This site on a bacterial endonuclease poses a mixed chemical problem: arginines and glutamates lie close together, while nearby strands and helices expose leucines and valines. A binder must pair with the charges while covering the nonpolar patches.

Target: MPFHVYILRSESTNRFYIGQTQDLEERLVYHNANYSKSLRNRGPWHLVYKQGYSTRVEAVRRERQIKSWKDRDMIERLVRASR

Starting antibody Fv: VH: QVQLQQSGAELVKPGASVKLSCKASGYTFTSYYMYWVKQRPGQGLEWIGEINPKNGYTNFNEKFKSKATLTVDKSSSTAYMQLSSLTSEDSAVYYCTRNGKIDYWGQGTLVTVSA VL: DIQMTQSPASLSVSVGETVTITCRASENVLATLAWYQQKQGKSPQLLVYAARFLADGVPSRFSGSGSGTQYSLKINSLQSEDFGSYYCQHSLLLRWTFGGGTKLEIK

Co-folded model of the target and the binder:
């Protein structure tokens, strides 16, 4: 399952980030890099959820579904259930 | 100035419970997870669990799920850890910590379980 | 659970030397690795997060590297204040595990 939907949690803002990727480690390094130098740099980021998919279409659909959740509590429930 | 001030040392008997406190100041208490860490004398570190002070949600190291209970009091910006059914294995220093690009740690609370 | 094997357990070195401490995970931890320093009688302090990024205020003589199952902390030009214990820790999927530690002593 080469495609992953993932959720990161910021230790500096307590916010979630949802994405999809074929290279989860590279993506985590990217999110933690201080490349922007802006006030929007919200690292450190922790990986709190991942799910593999056979196709990019499936991963993108799941990513969009999770992003459509307006309630942080729904994301937190997903993270807790996946443990 | 961020500070985590922990409660004083505890001397307790086997089978009892103890409740440790960690008072936070210098930041918005509900904006950061609070973590608890155990260190036995001369030994390394063990993660116990975390709590989100905003909603009270917790995550635990499976080893500590039946041993530790984490709570917060938002009005006093204080996190608590209760340890139950104490044994000599629970004798340790316990830290609270708030992570970020700079982490902050309490000074530690020594718990000694002795007959 | 993912086991973290840290080596060496102790190391005796002189000021000015370069030190490398290693940490091996039993599974891929996806660069979710942190390094902590603990001086005797003090609380731990974060040095490195996400394998390679320095925490704020950490001197540039510290560097982290690695990926997958193998990670390293390097201290260039060791200073007297660098002696103490060092711990690696992965945080993959909220399953935090510390390595056994490395005690760094003056020769």
């Amino acid at each position: 399952m080469p495609f992953h939907v993932y959720i990161l949690r910021s230790e500096s803002t307590n916010r979630f980030y949802i994405g999809q990727t074929q290279d989860l480690e590279e993506r985590l390094v990217y999110h933690n890099a201080n490349y922007s130098k802006s006030l929007r740099n919200r690292g450190p980021w922790h990986l709190v959820y991942k799910q593999g998919y056979s196709t990019r279409v499936e991963a993108v659909r799941r990513e969009r579904q999770i992003k459509s959740w307006k309630d942080r509590d729904m994301i937190e429930r997903l993270v807790r259930a996946s443990r | 100035q961020v500070q985590l001030q922990q409660s004083g040392a505890e001397l307790v008997k086997p089978g009892a419970s103890v409740k440790l406190s960690c008072k936070a100041s210098g930041y918005t208490f509900t904006s950061y997870y609070m973590y608890w860490v155990k260190q036995r004398p001369g030994q390394g570190l063990e993660w116990i669990g975390e709590i989100n002070p905003k909603n009270g949600y917790t995550n635990f190291n499976e080893k500590f799920k039946s041993k530790a209970t984490l709570t917060v009091d938002k009005s006093s910006s204080t996190a608590y850890m209760q340890l139950s059914s104490l044994t000599s294995e629970d004798s340790a220093v316990y830290y609270c910590t708030r992570n970020g690009k700079i982490d902050y740690w309490g000074q530690g609370t020594l718990v000694t379980v002795s007959a | 659970d993912i086991q973290m094997t840290q080596s060496p357990a102790s190391l005796s070195v002189s000021v000015g030397e370069t030190v490398t401490i290693t940490c091996r995970a039993s599974e891929n931890v996806l660069a979710t690795l942190a390094w902590y320093q603990q001086k005797q009688g003090k609380s731990p302090q974060l040095l490195v997060y996400a394998a390679r990024f320095l925490a704020d205020g950490v001197p540039s003589r510290f560097s982290g590297s690695g990926s997958g199952t193998q990670y390293s902390l390097k201290i260039n030009s060791l200073q007297s204040e660098d002696f103490g214990s060092y711990y690696c820790q992965h945080s993959l999927l909220l399953r935090w595990t510390f390595g056994g530690g490395t005690k760094l002593e003056i020769k």

Every structure and binding outcome here comes from computational prediction, not measurement. Residues are numbered sequentially along each chain, not by an antibody scheme. Each variant is made from, and compared with, the working design, meaning the best so far.

## Variant 1

Q: Heavy-chain Tyr57 rests on target Glu76 and Arg80, heavy-chain Lys101 has no stable partner, and light-chain Leu94 meets target Val48 and Arg83. Would heavy-chain Tyr57→Phe + Lys101→Met + light-chain Leu94→Asn strengthen binding?

A: No, predicted binding weakens sharply. No reliable pose emerges, so contacts cannot explain why.

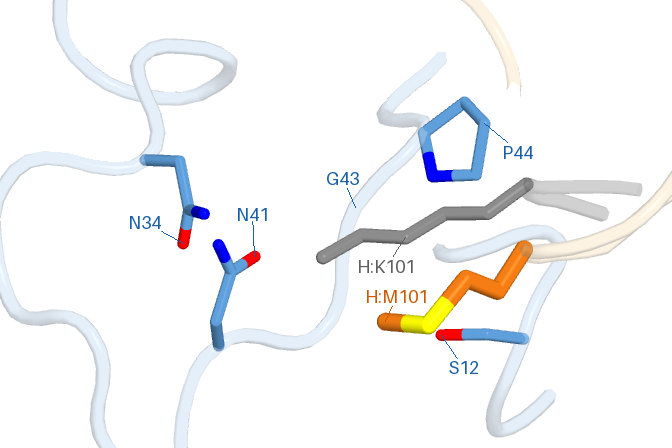
Heavy-chain Lys101→Met is overlaid on the earlier pose near target Asn41 and Pro44, with the old side chain gray, the new orange and target residues blue. The close-ups each come from a single predicted structure, whose polar contacts are dashed; the text goes by what most predictions agree on, which may be fewer bonds.

## Variant 2

Q: Heavy-chain Tyr33 lies against target Arg9 and hydrogen-bonds to Arg72 and Glu76. Heavy-chain Tyr35 bonds to target Arg9 and Glu11, and heavy-chain Asn52 to target Glu76. Would I regret ordering heavy-chain Tyr33→Arg + Tyr35→Trp + Asn52→Tyr?

A: No, predicted binding improves, and this becomes the working design. The arginine forms a salt bridge with target Glu76 and a hydrogen bond with Asn14, which the new tyrosine also contacts. These gains may outweigh nearby positive charges and lost hydrogen bonds; the tryptophan finds no lasting partner.

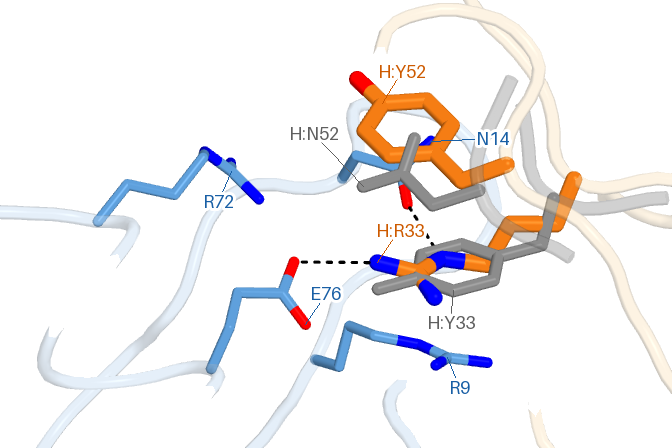
Heavy-chain Tyr33→Arg + Asn52→Tyr appear with target Arg9, Asn14 and Glu76.

## Variant 3

Q: Heavy-chain Ser31 bonds through its backbone to target Asn14, heavy-chain Arg33 and Glu50 pair with target Glu76 and Arg9 respectively, and light-chain Ser91 touches target His46. Is binding gained or reduced with heavy-chain Ser31→Lys + Arg33→Ile + Glu50→Arg + light-chain Ser91→Thr?

A: Greatly reduced, in the prediction. The threonine hydrogen-bonds to target His46, but losing both salt bridges probably costs more.

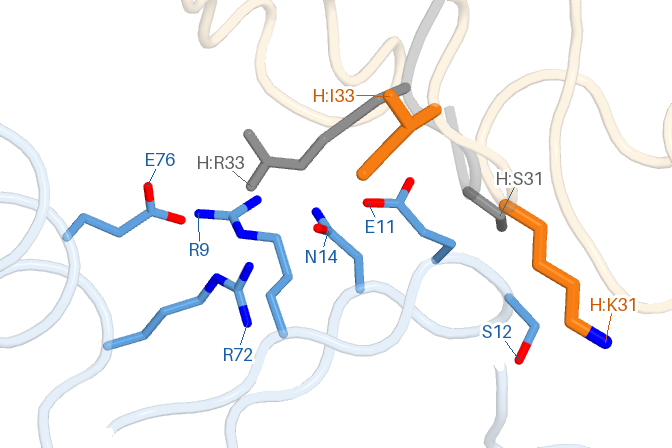
Heavy-chain Arg33→Ile + Ser31→Lys appear with target Arg9, Asn14 and Glu76.

## Variant 4

Q: Heavy-chain Asn99 grazes target Glu11, light-chain Leu30 covers target Leu24 and Glu25, and light-chain Ser91 meets target His46. Is heavy-chain Asn99→Lys + light-chain Leu30→Lys + Ser91→Asn bad news for binding?

A: Yes, modelled binding suffers. The lysines add no salt bridges, and looser packing at target His46 and Ser12 may explain the decline.

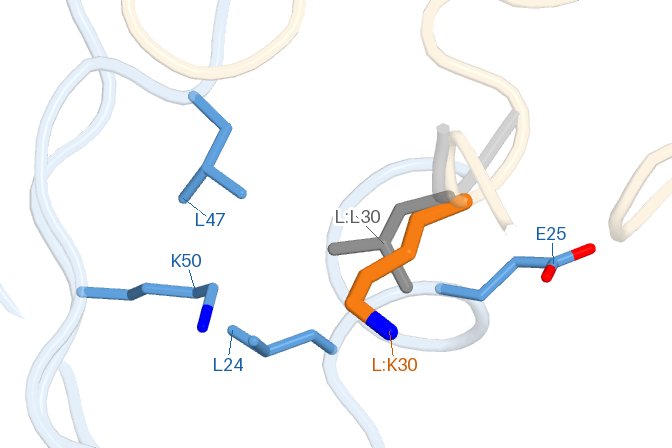
Light-chain Leu30→Lys appears with target Leu24 and Glu25.

## Variant 5

Q: Heavy-chain Tyr57 contacts target Glu76, light-chain Ser91 meets target His46, and light-chain Leu92 brushes target Leu47. Would heavy-chain Tyr57→His + light-chain Ser91→Asp + Leu92→Ser strengthen binding?

A: No, computed binding falls steeply. The histidine makes only faint contact, though the aspartate hydrogen-bonds to target His46 and the serine meets Leu47. The contacts do not readily explain so large a loss.

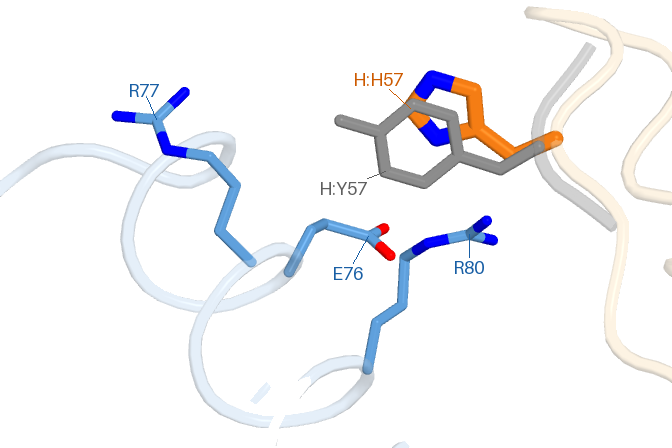
Heavy-chain Tyr57→His appears with target Glu76 and Arg80.

## Variant 6

Q: Heavy-chain Asn59 touches target Arg83, and light-chain framework Tyr49 lies against target Asn32 and Pro44. Would I regret ordering heavy-chain Asn59→Gln + light-chain Tyr49→Ser?

A: Probably; predicted binding gets much worse. The glutamine hydrogen-bonds to target Arg83, but the serine loses contact, and light-chain Ala50 and Phe53 also release target Asn32. The ring may support this whole patch.

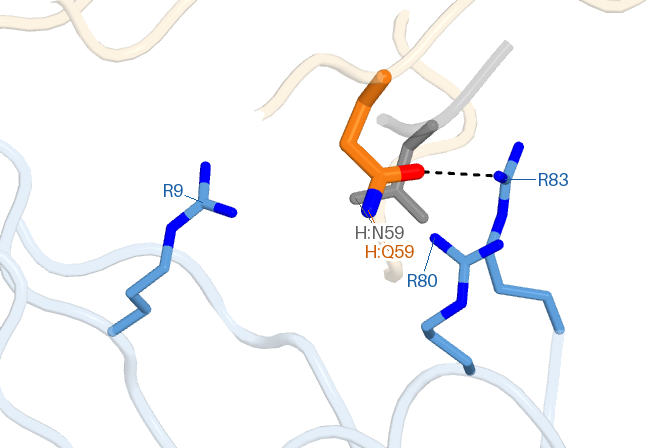
Heavy-chain Asn59→Gln appears with target Arg83.

## Variant 7

Q: Light-chain Leu30 covers target Leu24 and Glu25, and light-chain Leu92 grazes target Leu47. Light-chain Leu93 runs along target Leu47 through Lys50, bonding backbone to backbone with Leu47. Is binding gained or reduced with light-chain Leu30→Ser + Leu92→Phe + Leu93→Met?

A: Predicted binding is greatly reduced. The phenylalanine meets target Leu47 and the backbone bond survives, but the pose shifts. Lost packing at target Leu24 and Lys50, and the broken Glu76 salt bridge, plausibly contribute.

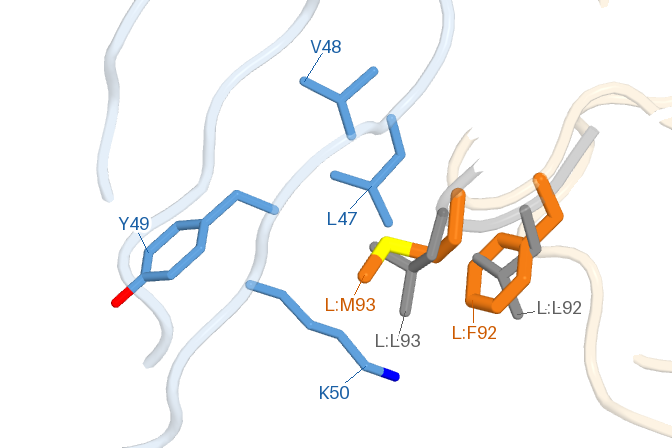
Light-chain Leu93→Met + Leu92→Phe appear with target Leu47 through Lys50.

## Variant 8

Q: Heavy-chain Arg33 and Tyr57 both engage target Glu76, while light-chain Trp96 leans on target His46. Is heavy-chain Arg33→Tyr + Tyr57→Arg + light-chain Trp96→Tyr bad news for binding?

A: Yes, modelled binding suffers badly. Removing the salt-bridging arginine may matter, but there is no dependable pose to check.

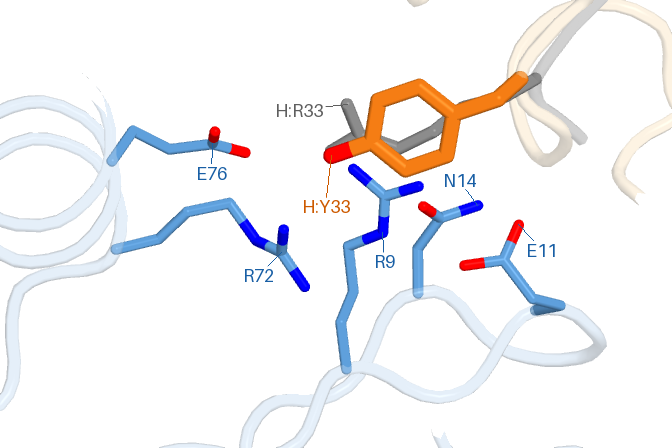
Heavy-chain Arg33→Tyr is overlaid on the earlier pose near target Arg9 and Glu76.

## Variant 9

Q: Heavy-chain Lys101 skims target Arg40, Gly43 and Pro44. Light-chain Arg52 and Phe53 share target Val29, the ring also reaching Asn32 and Ala33, and light-chain Ser91 touches target His46. Would heavy-chain Lys101→Leu + light-chain Arg52→Ser + Phe53→Ile + Ser91→Gly strengthen binding?

A: No, it is predicted to weaken greatly. The pose is uncertain, so reduced coverage of the target helix is only a possible cause.

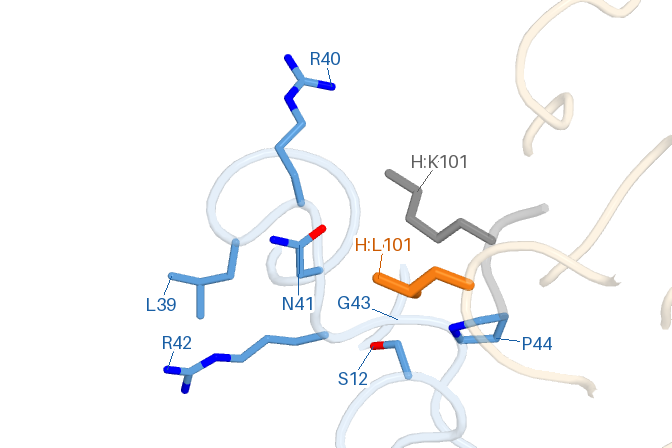
Heavy-chain Lys101→Leu is overlaid on the earlier pose near target Arg40, Gly43 and Pro44.

## Variant 10

Q: Light-chain Arg52 and Trp96 rest against target Val29 and His46 respectively. Would I regret ordering light-chain Arg52→Ala + Trp96→Tyr?

A: Probably; computed binding is far worse. Alanine may be too short to cover target Val29, but no trustworthy pose emerges, and neither replacement is isolated.

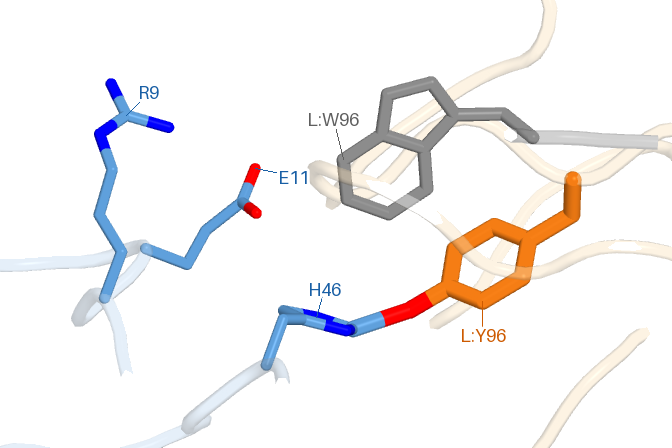
Light-chain Trp96→Tyr appears with target Arg9, Glu11 and His46.

## Variant 11

Q: In heavy-chain CDR3, Asn99 and Lys101 only skim the target, at Glu11 and around Gly43 respectively. Is binding gained or reduced with heavy-chain Asn99→Ile + Lys101→Arg?

A: Gained, by prediction, and both replacements carry forward. The isoleucine settles against target Glu11, while the arginine brushes a wider area, including target Tyr35 and Asn41. Fuller surface coverage is a likely reason.

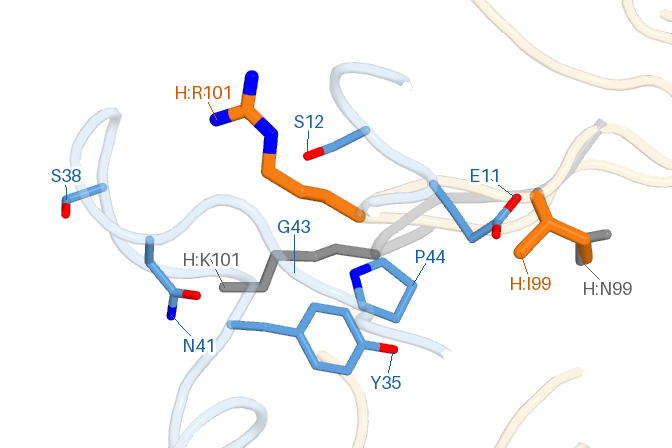
Heavy-chain Lys101→Arg + Asn99→Ile appear with target Glu11, Tyr35 and Asn41.

## Variant 12

Q: Heavy-chain Tyr32 contacts target Ser12, heavy-chain Glu50 pairs with target Arg9, and heavy-chain Arg101 brushes the target's Asn41 loop. Is heavy-chain Tyr32→Phe + Glu50→Asp + Arg101→His bad news for binding?

A: Yes, predicted binding drops. The phenylalanine meets target Glu11 and Ser12 and the histidine engages target Tyr35, but the salt bridges to target Arg9 and Glu76 disappear. Aspartate keeps the charge yet probably lacks the reach.

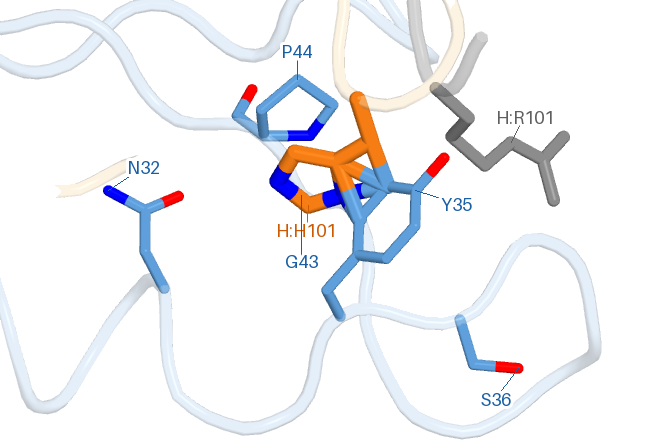
Heavy-chain Arg101→His appears near target Tyr35, with the old binder overlaid on the new pose.

## Variant 13

Q: Heavy-chain Tyr57 lies on target Glu76, heavy-chain Arg101 skims the target's Asn41 loop, and light-chain Asp56 grazes target Ser36. Would heavy-chain Tyr57→Ala + Arg101→Lys + light-chain Asp56→Tyr strengthen binding?

A: No, modelled binding stays about the same, so the working design stands. The lysine hydrogen-bonds to the target backbone at Ser38, Leu39 and Asn41, perhaps offsetting the lost packing and salt bridge at target Glu76.

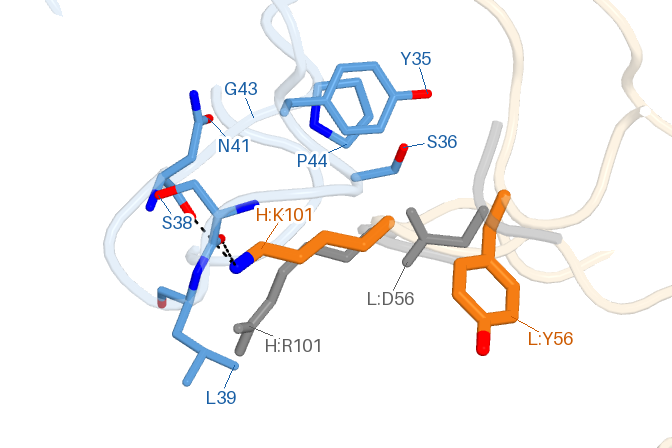
Heavy-chain Arg101→Lys + light-chain Asp56→Tyr appear with target Ser36, Ser38 and Asn41.

## Variant 14

Q: Heavy-chain Tyr32 touches target Ser12. In the light chain, Leu30 covers target Leu24 and Glu25, while Thr32 grazes target Leu28 and Trp96 meets target His46. Would I regret ordering heavy-chain Tyr32→Asn + light-chain Leu30→Phe + Thr32→Ser + Trp96→Tyr?

A: No, predicted binding improves, and all four carry forward. The phenylalanine additionally reaches target Lys50, and the new tyrosine hydrogen-bonds to target Arg9 and His46. Both plausibly help, while the asparagine and serine make only glancing contact.

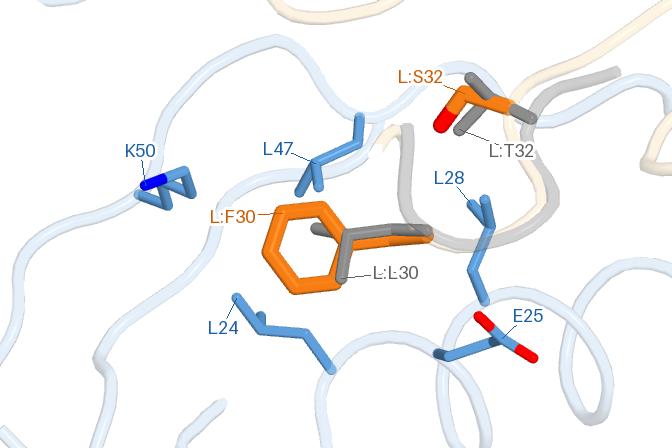
Light-chain Leu30→Phe + Thr32→Ser appear with target Leu24, Leu28 and Lys50.

## Variant 15

Q: Heavy-chain Tyr57 covers target Glu76 and Arg80, light-chain Tyr49 covers target Asn32 and Pro44, and light-chain Tyr96 bonds to target Arg9 and His46. Is binding gained or reduced with heavy-chain Tyr57→Arg + light-chain Tyr49→Phe + Tyr96→Ile?

A: Neither; computed binding is roughly unchanged, and nothing carries forward. The phenylalanine preserves the packing, and the arginine's salt bridge to target Asp73 may help offset the lost hydrogen bonds.

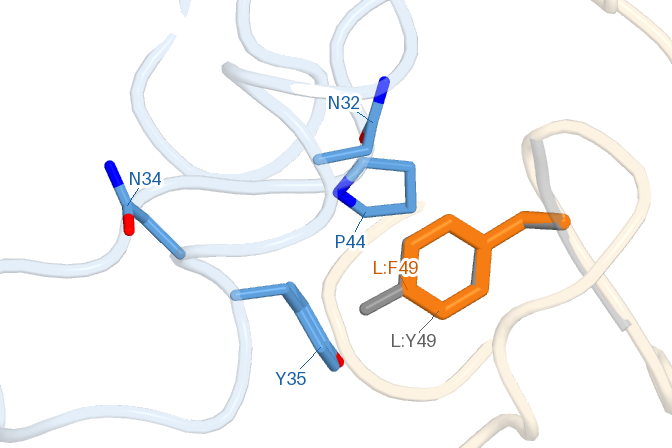
Light-chain Tyr49→Phe appears with target Asn32 and Pro44.

## Variant 16

Q: Heavy-chain Asn59 and light-chain Arg95 hydrogen-bond to target Arg83, heavy-chain Arg101 bonds to target Asn41's backbone, and light-chain Leu92 meets target Leu47. Is heavy-chain Asn59→Lys + Arg101→Ile + light-chain Leu92→Met + Arg95→Ile bad news for binding?

A: Yes, predicted binding suffers. The lysine bonds to target Arg80's backbone and new packing appears, but this apparently fails to repay the lost hydrogen bonds.

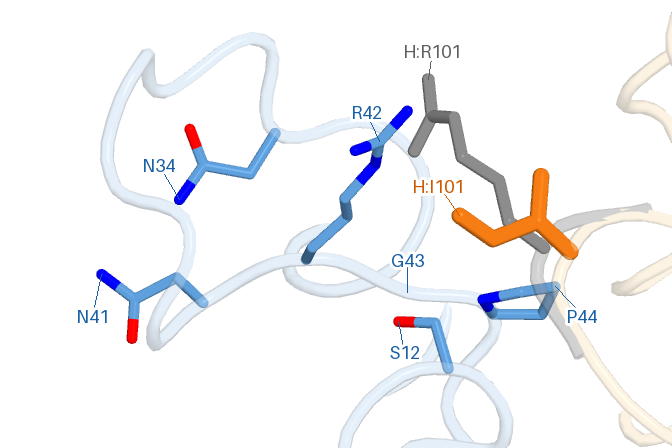
Heavy-chain Arg101→Ile appears with target Ser12, Asn41 and Arg42.

## What this target wants

Variant 14 is the overall best, combining its replacements with those of variants 2 and 11, and is predicted to bind far better than the start.

Final design: VH: QVQLQQSGAELVKPGASVKLSCKASGYTFTSNRMWWVKQRPGQGLEWIGEIYPKNGYTNFNEKFKSKATLTVDKSSSTAYMQLSSLTSEDSAVYYCTRIGRIDYWGQGTLVTVSA VL: DIQMTQSPASLSVSVGETVTITCRASENVFASLAWYQQKQGKSPQLLVYAARFLADGVPSRFSGSGSGTQYSLKINSLQSEDFGSYYCQHSLLLRYTFGGGTKLEIK

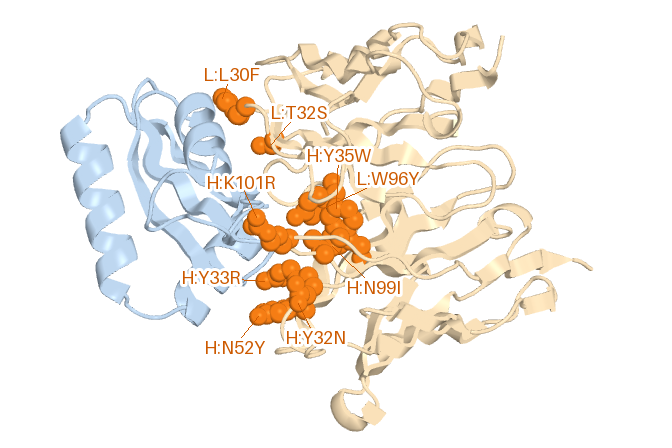
The final complex shows the target in pale blue, the binder in pale orange and side chains that differ from the start as orange spheres.

In the heavy chain, the predictions favor long, complementary charges: Glu50 for target Arg9 and Arg33 for target Glu76, although one variant loses the latter bridge without net cost. They also favor Tyr52 and Ile99 for packing, Asn59 for hydrogen bonding, and arginine or lysine at 101 for the target's loop backbone. Heavy-chain position 57 looks more permissive.

In the light chain, they favor Phe30 over target Leu24, leucines at 92 to 94 along the target strand, and an aromatic ring at 49 with Arg52 and Phe53 against the target helix. Light-chain Tyr96 fits the final design, but its value seems to depend on context.

Replacements always come in groups, so individual credit remains an inference. With that caution, the predictions argue against shortening heavy-chain Glu50 or reversing its charge, replacing light-chain Ser91, and trading the light chain's large packing residues for small or polar ones.